# Varying a nanobody against a bacterial DUF6434 protein

The target was a bacterial DUF6434 domain-containing protein: MAGRITPMSMVMTMADKRDWHSDPITSDTLIDGGYKTTQNVRRFFKAQIGDHFKFDRAFMAWMKSRQGATMGDAVREWCAREAGK

The starting nanobody, numbered sequentially rather than by an antibody scheme: QLQLVESGGGLVQPGGSLRLSCEASGFTGSINFSYWYRQAPGKQRELVAFISIGGITDYADSVKGRFTISRDNAKNTVYLQMNSLRPEDTAIYYCVTAVYEGGRYTAYWGKGTPVTVSS

Predicted starting complex, target first:
Amino acid sequence: MAGRITPMSMVMTMADKRDWHSDPITSDTLIDGGYKTTQNVRRFFKAQIGDHFKFDRAFMAWMKSRQGATMGDAVREWCAREAGK
Amino acid sequence: QLQLVESGGGLVQPGGSLRLSCEASGFTGSINFSYWYRQAPGKQRELVAFISIGGITDYADSVKGRFTISRDNAKNTVYLQMNSLRPEDTAIYYCVTAVYEGGRYTAYWGKGTPVTVSS
């Protein structure tokens, strides 16, 4: 039995298609369920915070727990953590 | 040694405008990110605005649409343009600036510049 992809299934497939390795990242980009800490993500943070930016474990965990936040929110969160140290 | 000098504060009538400046000197490189904070007498210090080196900004809800943070990297200066000022904006305004030095990002606080909004 050949199954047809329904419109809802097709929509879900399209929602899963962000390529965190190569798709452009802006401050409005949403962190989604497919998020991965890639070199493209690191370049985004370096552009916003400076070339010496590095992830730590706490911030990597925060990123994974914040589906629906923007990448701009992520920059602000990291900077707030650093300013509070 | 990094030094921050805030300026541009003063007395202004409600509805008026002021432009605060925060000039950083005594370091190599660029300001990585900056904040403006304010503290009114008897009140807790509150975040007003944020800007990153890449131009991402954020604002307290109470100032959105009235205040604009900006930066001039050539002058190592961060600005706060304050429009449509209200008596409740009366506070000492502090610049906080972070730079990369000594293997870490270090935040420095200015001494503050007073702003009074009064008839």

All structures and outcomes here were computed from predicted interfaces, not measured.

## 1. Ala98 to Phe

Binder Ala98, in CDR3, had no consistent contact with the target. With Phe in its place, predicted binding ended up better, and this variant became the reference for subsequent replacements. The ring rested against target Ala83, probably bridging a gap that a methyl group could not.

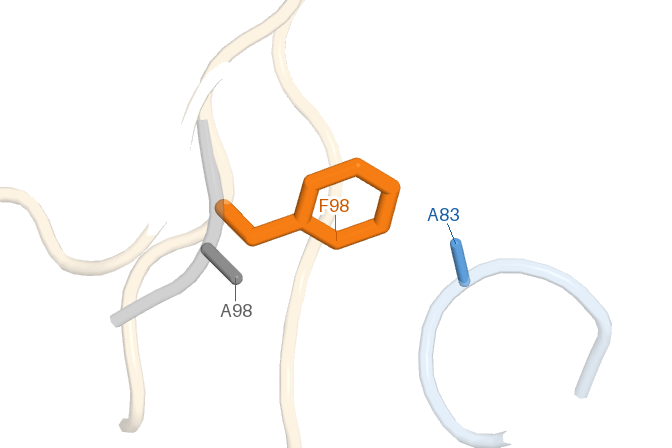
Ala98 to Phe beside target Ala83, with the old side chain gray, the new one orange and the target blue. Dashes in these pictures mark polar contacts in a single prediction; the discussion ignores those that don't recur across predictions.

## 2. Gly54 to Ala

Consider Gly54 to Ala, in CDR2, where the binder's backbone hydrogen-bonded to that of target Gln48. It made little difference to predicted binding and was not kept. Ala54 only grazed target Ala47 and Gln48, and binder Asp58 lost its salt bridge to target Arg76. New contacts from binder Ser52 and Ile53 to Gln48 may have compensated.

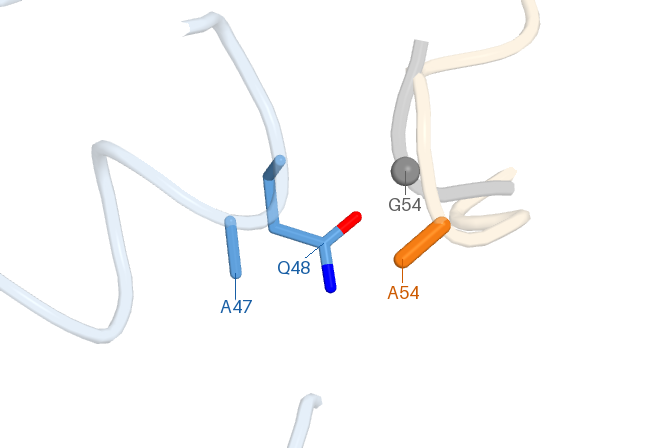
Gly54 to Ala, with target Ala47 and Gln48.

## 3. Asp58 to Asn

Binder Asp58, in CDR2, lay against target Arg76 and formed a salt bridge with it. With Asn there, the modelled grip was weaker. The amide still touched Arg76 but could not pair with its charge, which likely explains the loss.

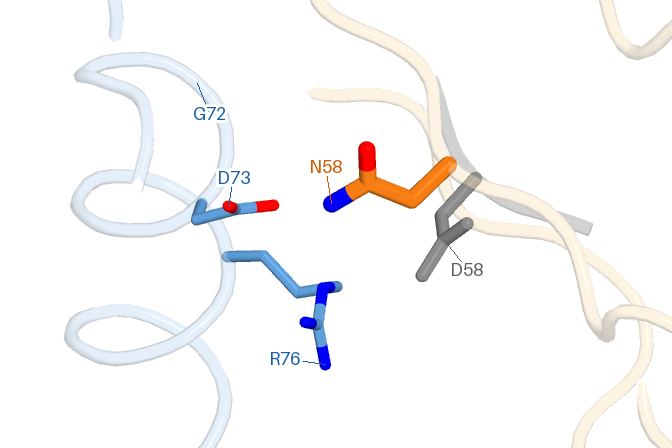
Asp58 to Asn, with target Gly72, Asp73 and Arg76.

## 4. Tyr35 to Ile

In the reference, CDR1 residue Tyr35 lightly brushed target Cys79, Ala80 and Ala83. The Ile variant ended up with poorer predicted binding. Only a faint contact with Ala83 remained, suggesting that the shorter, branched side chain could not reach along this helix.

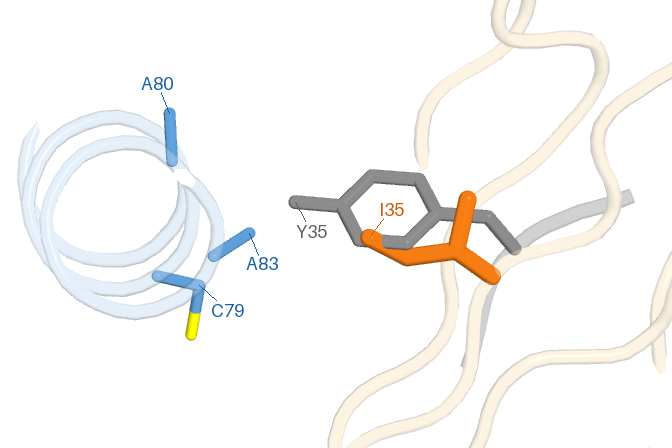
Tyr35 to Ile, facing target Cys79, Ala80 and Ala83.

## 5. Phe98 to Val

Take Phe98 to Val, which removed the binder ring resting on target Ala83. Predicted binding hardly changed, and Phe stayed. Valine only skimmed Ala83, so a smaller hydrophobic group seemed sufficient here.

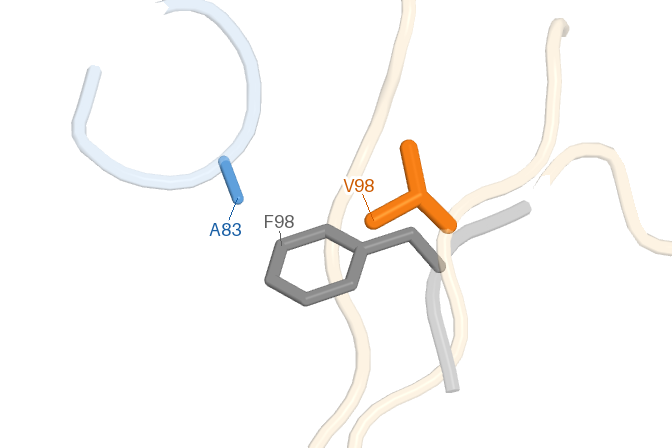
Phe98 to Val, beside target Ala83.

## 6. Ser52 to Glu

Binder Ser52, in CDR2, hydrogen-bonded to the backbone of target Gln48. With Glu, the nanobody was predicted to hold the target far less well. It could not be placed reliably, so its contacts are unknown, but a long, charged side chain plausibly did not fit the serine's space.

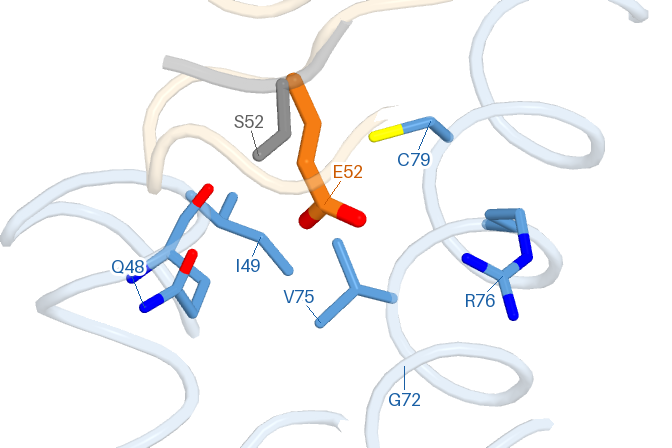
Ser52 to Glu, overlaid on the reference pose, with target Gln48, Ile49, Val75, Arg76 and Cys79.

## 7. Tyr35 to Arg

As for Tyr35 to Arg, at the binder's light contact with target Cys79, Ala80 and Ala83, computed binding came out far worse. Arginine grazed the same residues, so the contacts alone do not explain the drop. A positive charge may have been costly against this largely nonpolar patch.

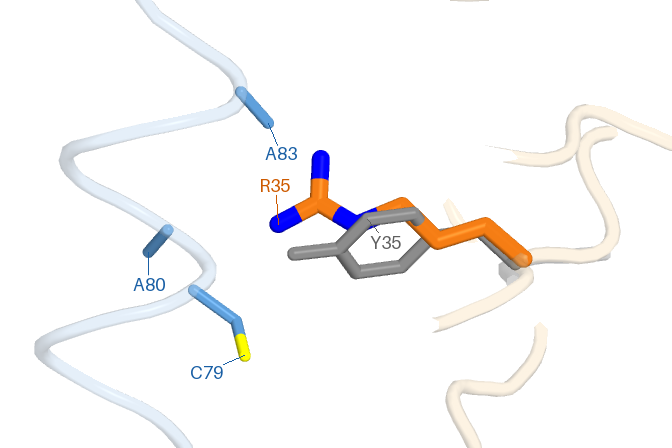
Tyr35 to Arg, with target Cys79, Ala80 and Ala83.

## 8. Asp58 to Lys

Now consider Asp58 to Lys, reversing the binder charge that paired with target Arg76. It hurt predicted binding badly, and no dependable model of the complex emerged. Repulsion from Arg76 would fit the series, in which neutral Asn was worse than Asp and positive Lys far worse.

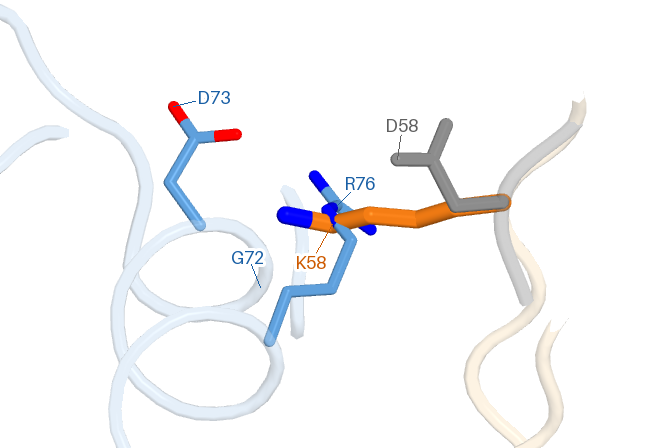
Asp58 to Lys, overlaid on the reference pose, with target Gly72, Asp73 and Arg76.

## 9. Tyr35 to Lys

With Lys replacing binder Tyr35, which skimmed target Cys79, Ala80 and Ala83, the predicted grip was much weaker. Lysine kept only a glancing contact with Ala83. Both cations fared worse than Ile, suggesting a charge penalty on top of losing the tyrosine.

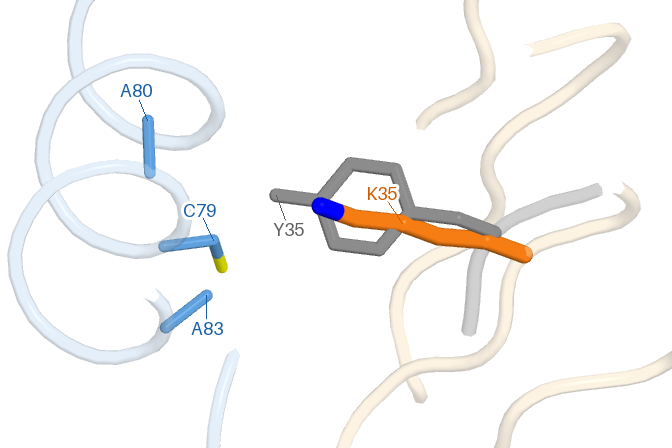
Tyr35 to Lys, facing target Cys79, Ala80 and Ala83.

## 10. Ile56 to Ser

Binder Ile56, in CDR2, nestled among target Ser27, Gln48, Gly72 and Val75. The Ser variant ended up far worse in predicted binding.

Serine scarcely reached Gln48, and the nanobody shifted. Binder Gly54 and Thr57 lost their backbone hydrogen bonds to target Gln48 and Arg76, respectively, and new packing by binder Phe33, Tyr35 and Phe50 did not make up the difference. The isoleucine's nonpolar bulk probably anchored the loop.

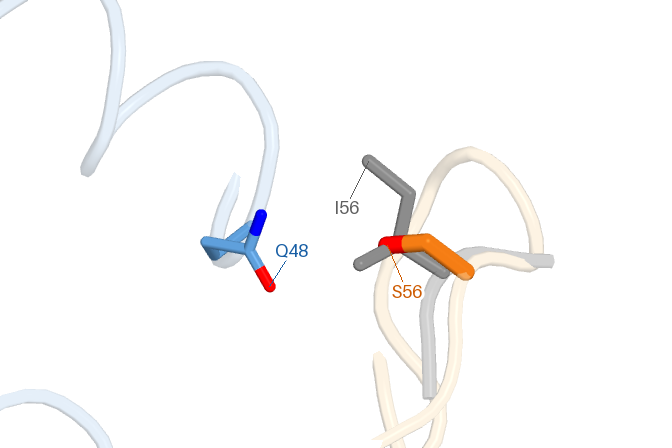
Ile56 to Ser near target Gln48, with the old binder overlaid on the new pose.

## 11. Tyr105 to Arg

Turn to Tyr105 to Arg, in CDR3, where the binder's tyrosine lay against target His52 and Glu82 and hydrogen-bonded to the histidine. The replacement hurt predicted binding.

Arginine still touched Glu82 and hydrogen-bonded to the target backbone at Glu82 and Lys85, while binder Tyr100 gained a bond to Glu82. These polar gains apparently could not replace a ring against His52.

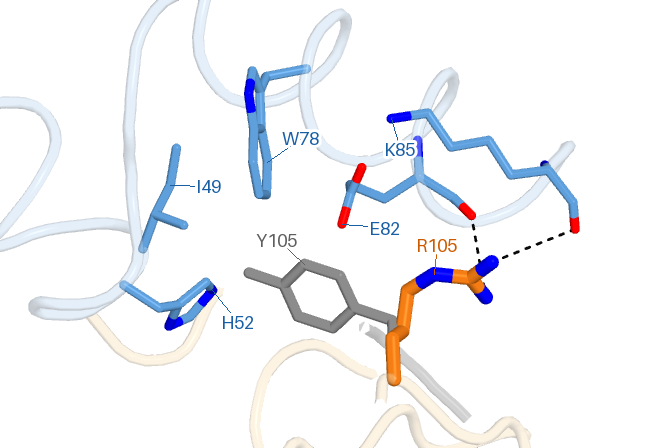
Tyr105 to Arg, with target Ile49, His52, Trp78, Glu82 and Lys85.

## 12. Tyr105 to His

With His replacing binder Tyr105 against target His52 and Glu82, the modelled grip was about the same, and the reference stood. Histidine hydrogen-bonded to both and lay against them and target Trp78. Keeping a flat ring may have preserved the fit, while the extra polar contact brought no evident benefit.

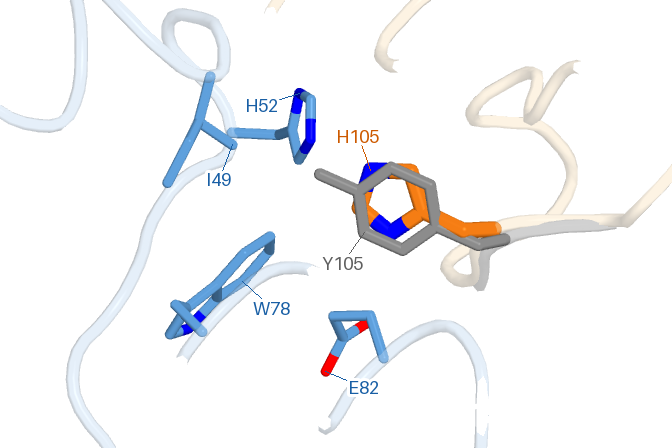
Tyr105 to His, among target Ile49, His52, Trp78 and Glu82.

## 13. Gly54 to Phe

As for Gly54 to Phe, at the binder's backbone bond to target Gln48, predicted binding ended up far worse. The ring lay on target Ala47 and Gln48, but the hydrogen bond was gone. Since Ala was tolerated without that bond, the likelier problem was bulk where the backbones approach closely.

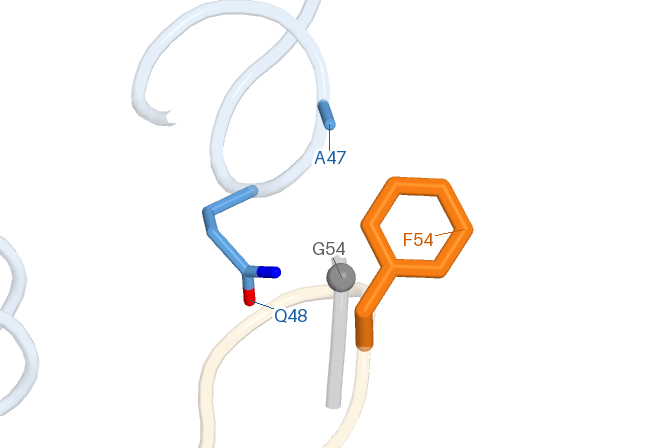
Gly54 to Phe, beside target Ala47 and Gln48.

## 14. Ser52 to Asn

Consider Ser52 to Asn, exchanging the binder hydroxyl bonded to target Gln48's backbone for an amide. It sharply reduced predicted binding. Asparagine bonded to both the backbone and side chain of Gln48, yet binder Gly54 lost its own bond there. Together with the Glu result, this suggested that larger residues crowd the loop.

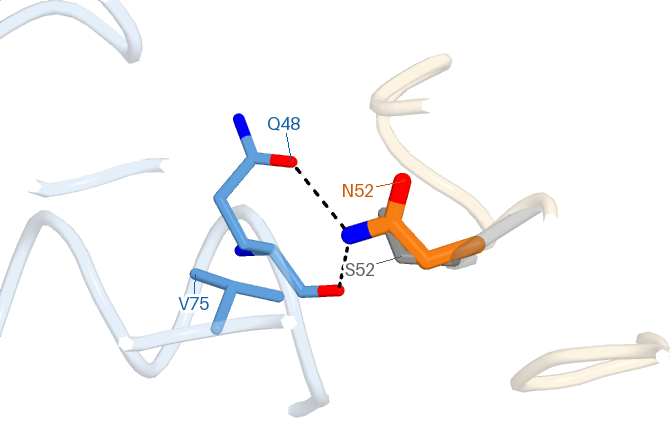
Ser52 to Asn, with target Gln48 and Val75.

## 15. Tyr100 to Ala

Binder Tyr100, in CDR3, leaned on target His52. With Ala, the predicted grip was much as before, and the replacement was not kept. Alanine still reached His52, so the ring seemed dispensable. Elsewhere, binder Phe33 and Tyr105 gained contacts with target Ile49, and binder Ile56 with target Arg76, while binder Asp58 lost its salt bridge.

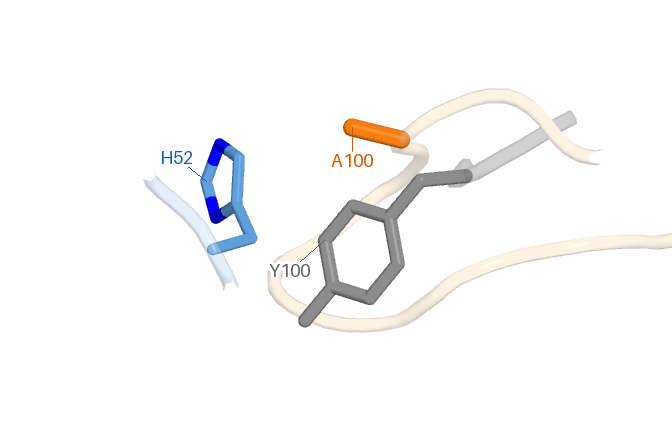
Tyr100 to Ala, beside target His52.

## 16. Ile53 to Tyr

Binder Ile53, in CDR2, sat against target Ile49. The Tyr variant ended up with similar predicted binding, leaving the reference unchanged. Tyrosine made the same contact, and its extra bulk apparently found nothing more to engage.

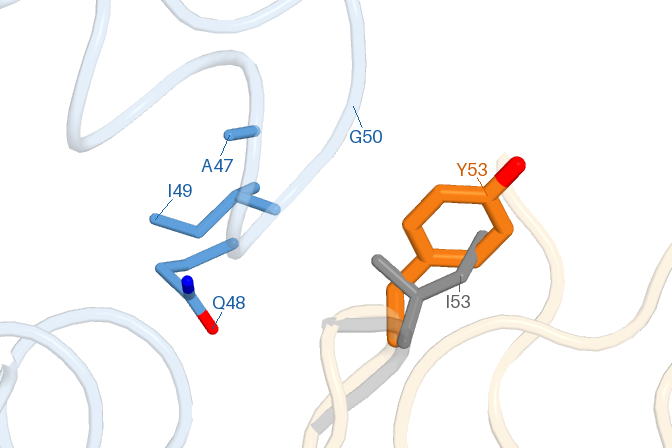
Ile53 to Tyr, with target Ala47, Gln48, Ile49 and Gly50.

## 17. Tyr105 to Phe

Take Tyr105 to Phe, removing the hydroxyl from the binder residue that touched target His52 and Glu82 and hydrogen-bonded to His52. It helped predicted binding, and this variant became the reference.

The hydrogen bond disappeared, but the ring now also met target Ile49 and Trp78, and binder Phe33 gained contact with Ile49. A wholly nonpolar ring probably settled into this partly hydrophobic site better than Tyr, His or Arg.

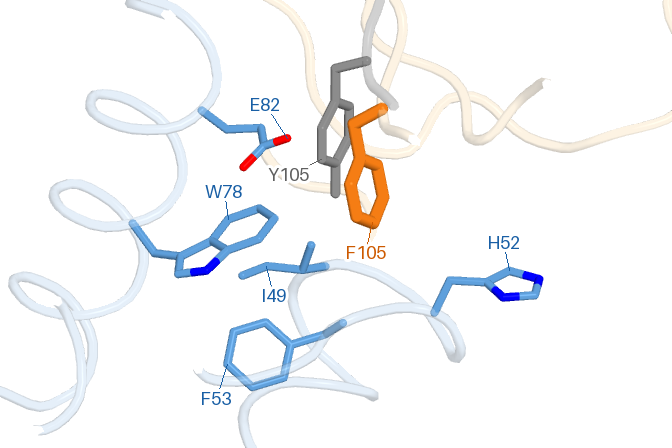
Tyr105 to Phe, among target Ile49, His52, Phe53, Trp78 and Glu82.

## 18. Ile56 to Pro

In the new reference, binder Ile56 contacted target Ser27, Gln48, Val75 and Arg76. With Pro, the computed grip was far weaker. Of those contacts, only Gln48 remained. Like serine, proline probably lacked the reach to fill this site, and it may also have strained the loop.

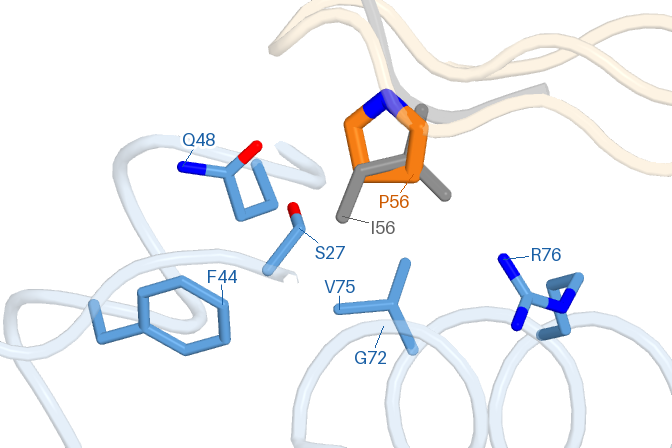
Ile56 to Pro, with target Ser27, Phe44, Gln48, Gly72, Val75 and Arg76.

## What the predictions favor

The best design carried Ala98 to Phe and Tyr105 to Phe. Its interface was modelled with confidence, and it was predicted to bind far better than the starting nanobody.

Its sequence: QLQLVESGGGLVQPGGSLRLSCEASGFTGSINFSYWYRQAPGKQRELVAFISIGGITDYADSVKGRFTISRDNAKNTVYLQMNSLRPEDTAIYYCVTFVYEGGRFTAYWGKGTPVTVSS

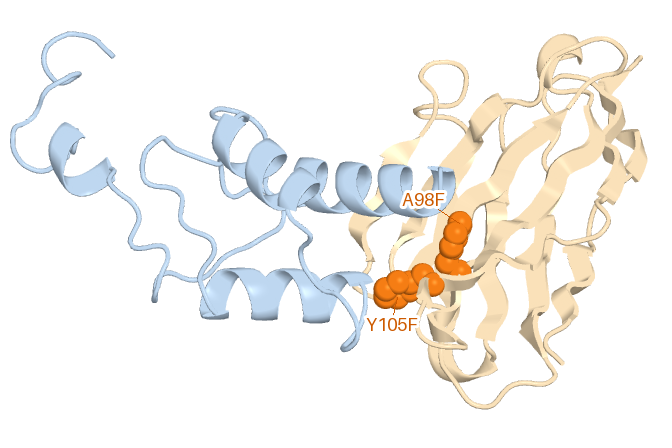
The final complex, with the target pale blue, the binder pale orange, and the side chains from Ala98 to Phe and Tyr105 to Phe as orange spheres.

The predictions favor a CDR2 that fits closely against target Gln48, with a small Ser at binder position 52, Gly or Ala at 54, and Ile at 56 reaching toward target Ser27 and Val75. They prefer Asp at binder position 58, opposite target Arg76, although the salt bridge came and went and was absent from the final model.

Elsewhere on the binder, they favor a nonpolar aromatic ring at 105, among target Ile49, His52, Trp78 and Glu82, and a hydrophobic residue larger than Ala at 98, beside target Ala83. Binder Tyr35 outperformed every replacement tried, and in the final model it hydrogen-bonded to the target backbone at Cys79 and Ala80. Binder positions 53 and 100 each tolerated the one replacement tested.

The predictions argue against positive charge at binder positions 35, 58 and 105, bulk at 52 and 54, and short side chains at 56. Against this target, they reward snug packing more reliably than additional hydrogen bonds.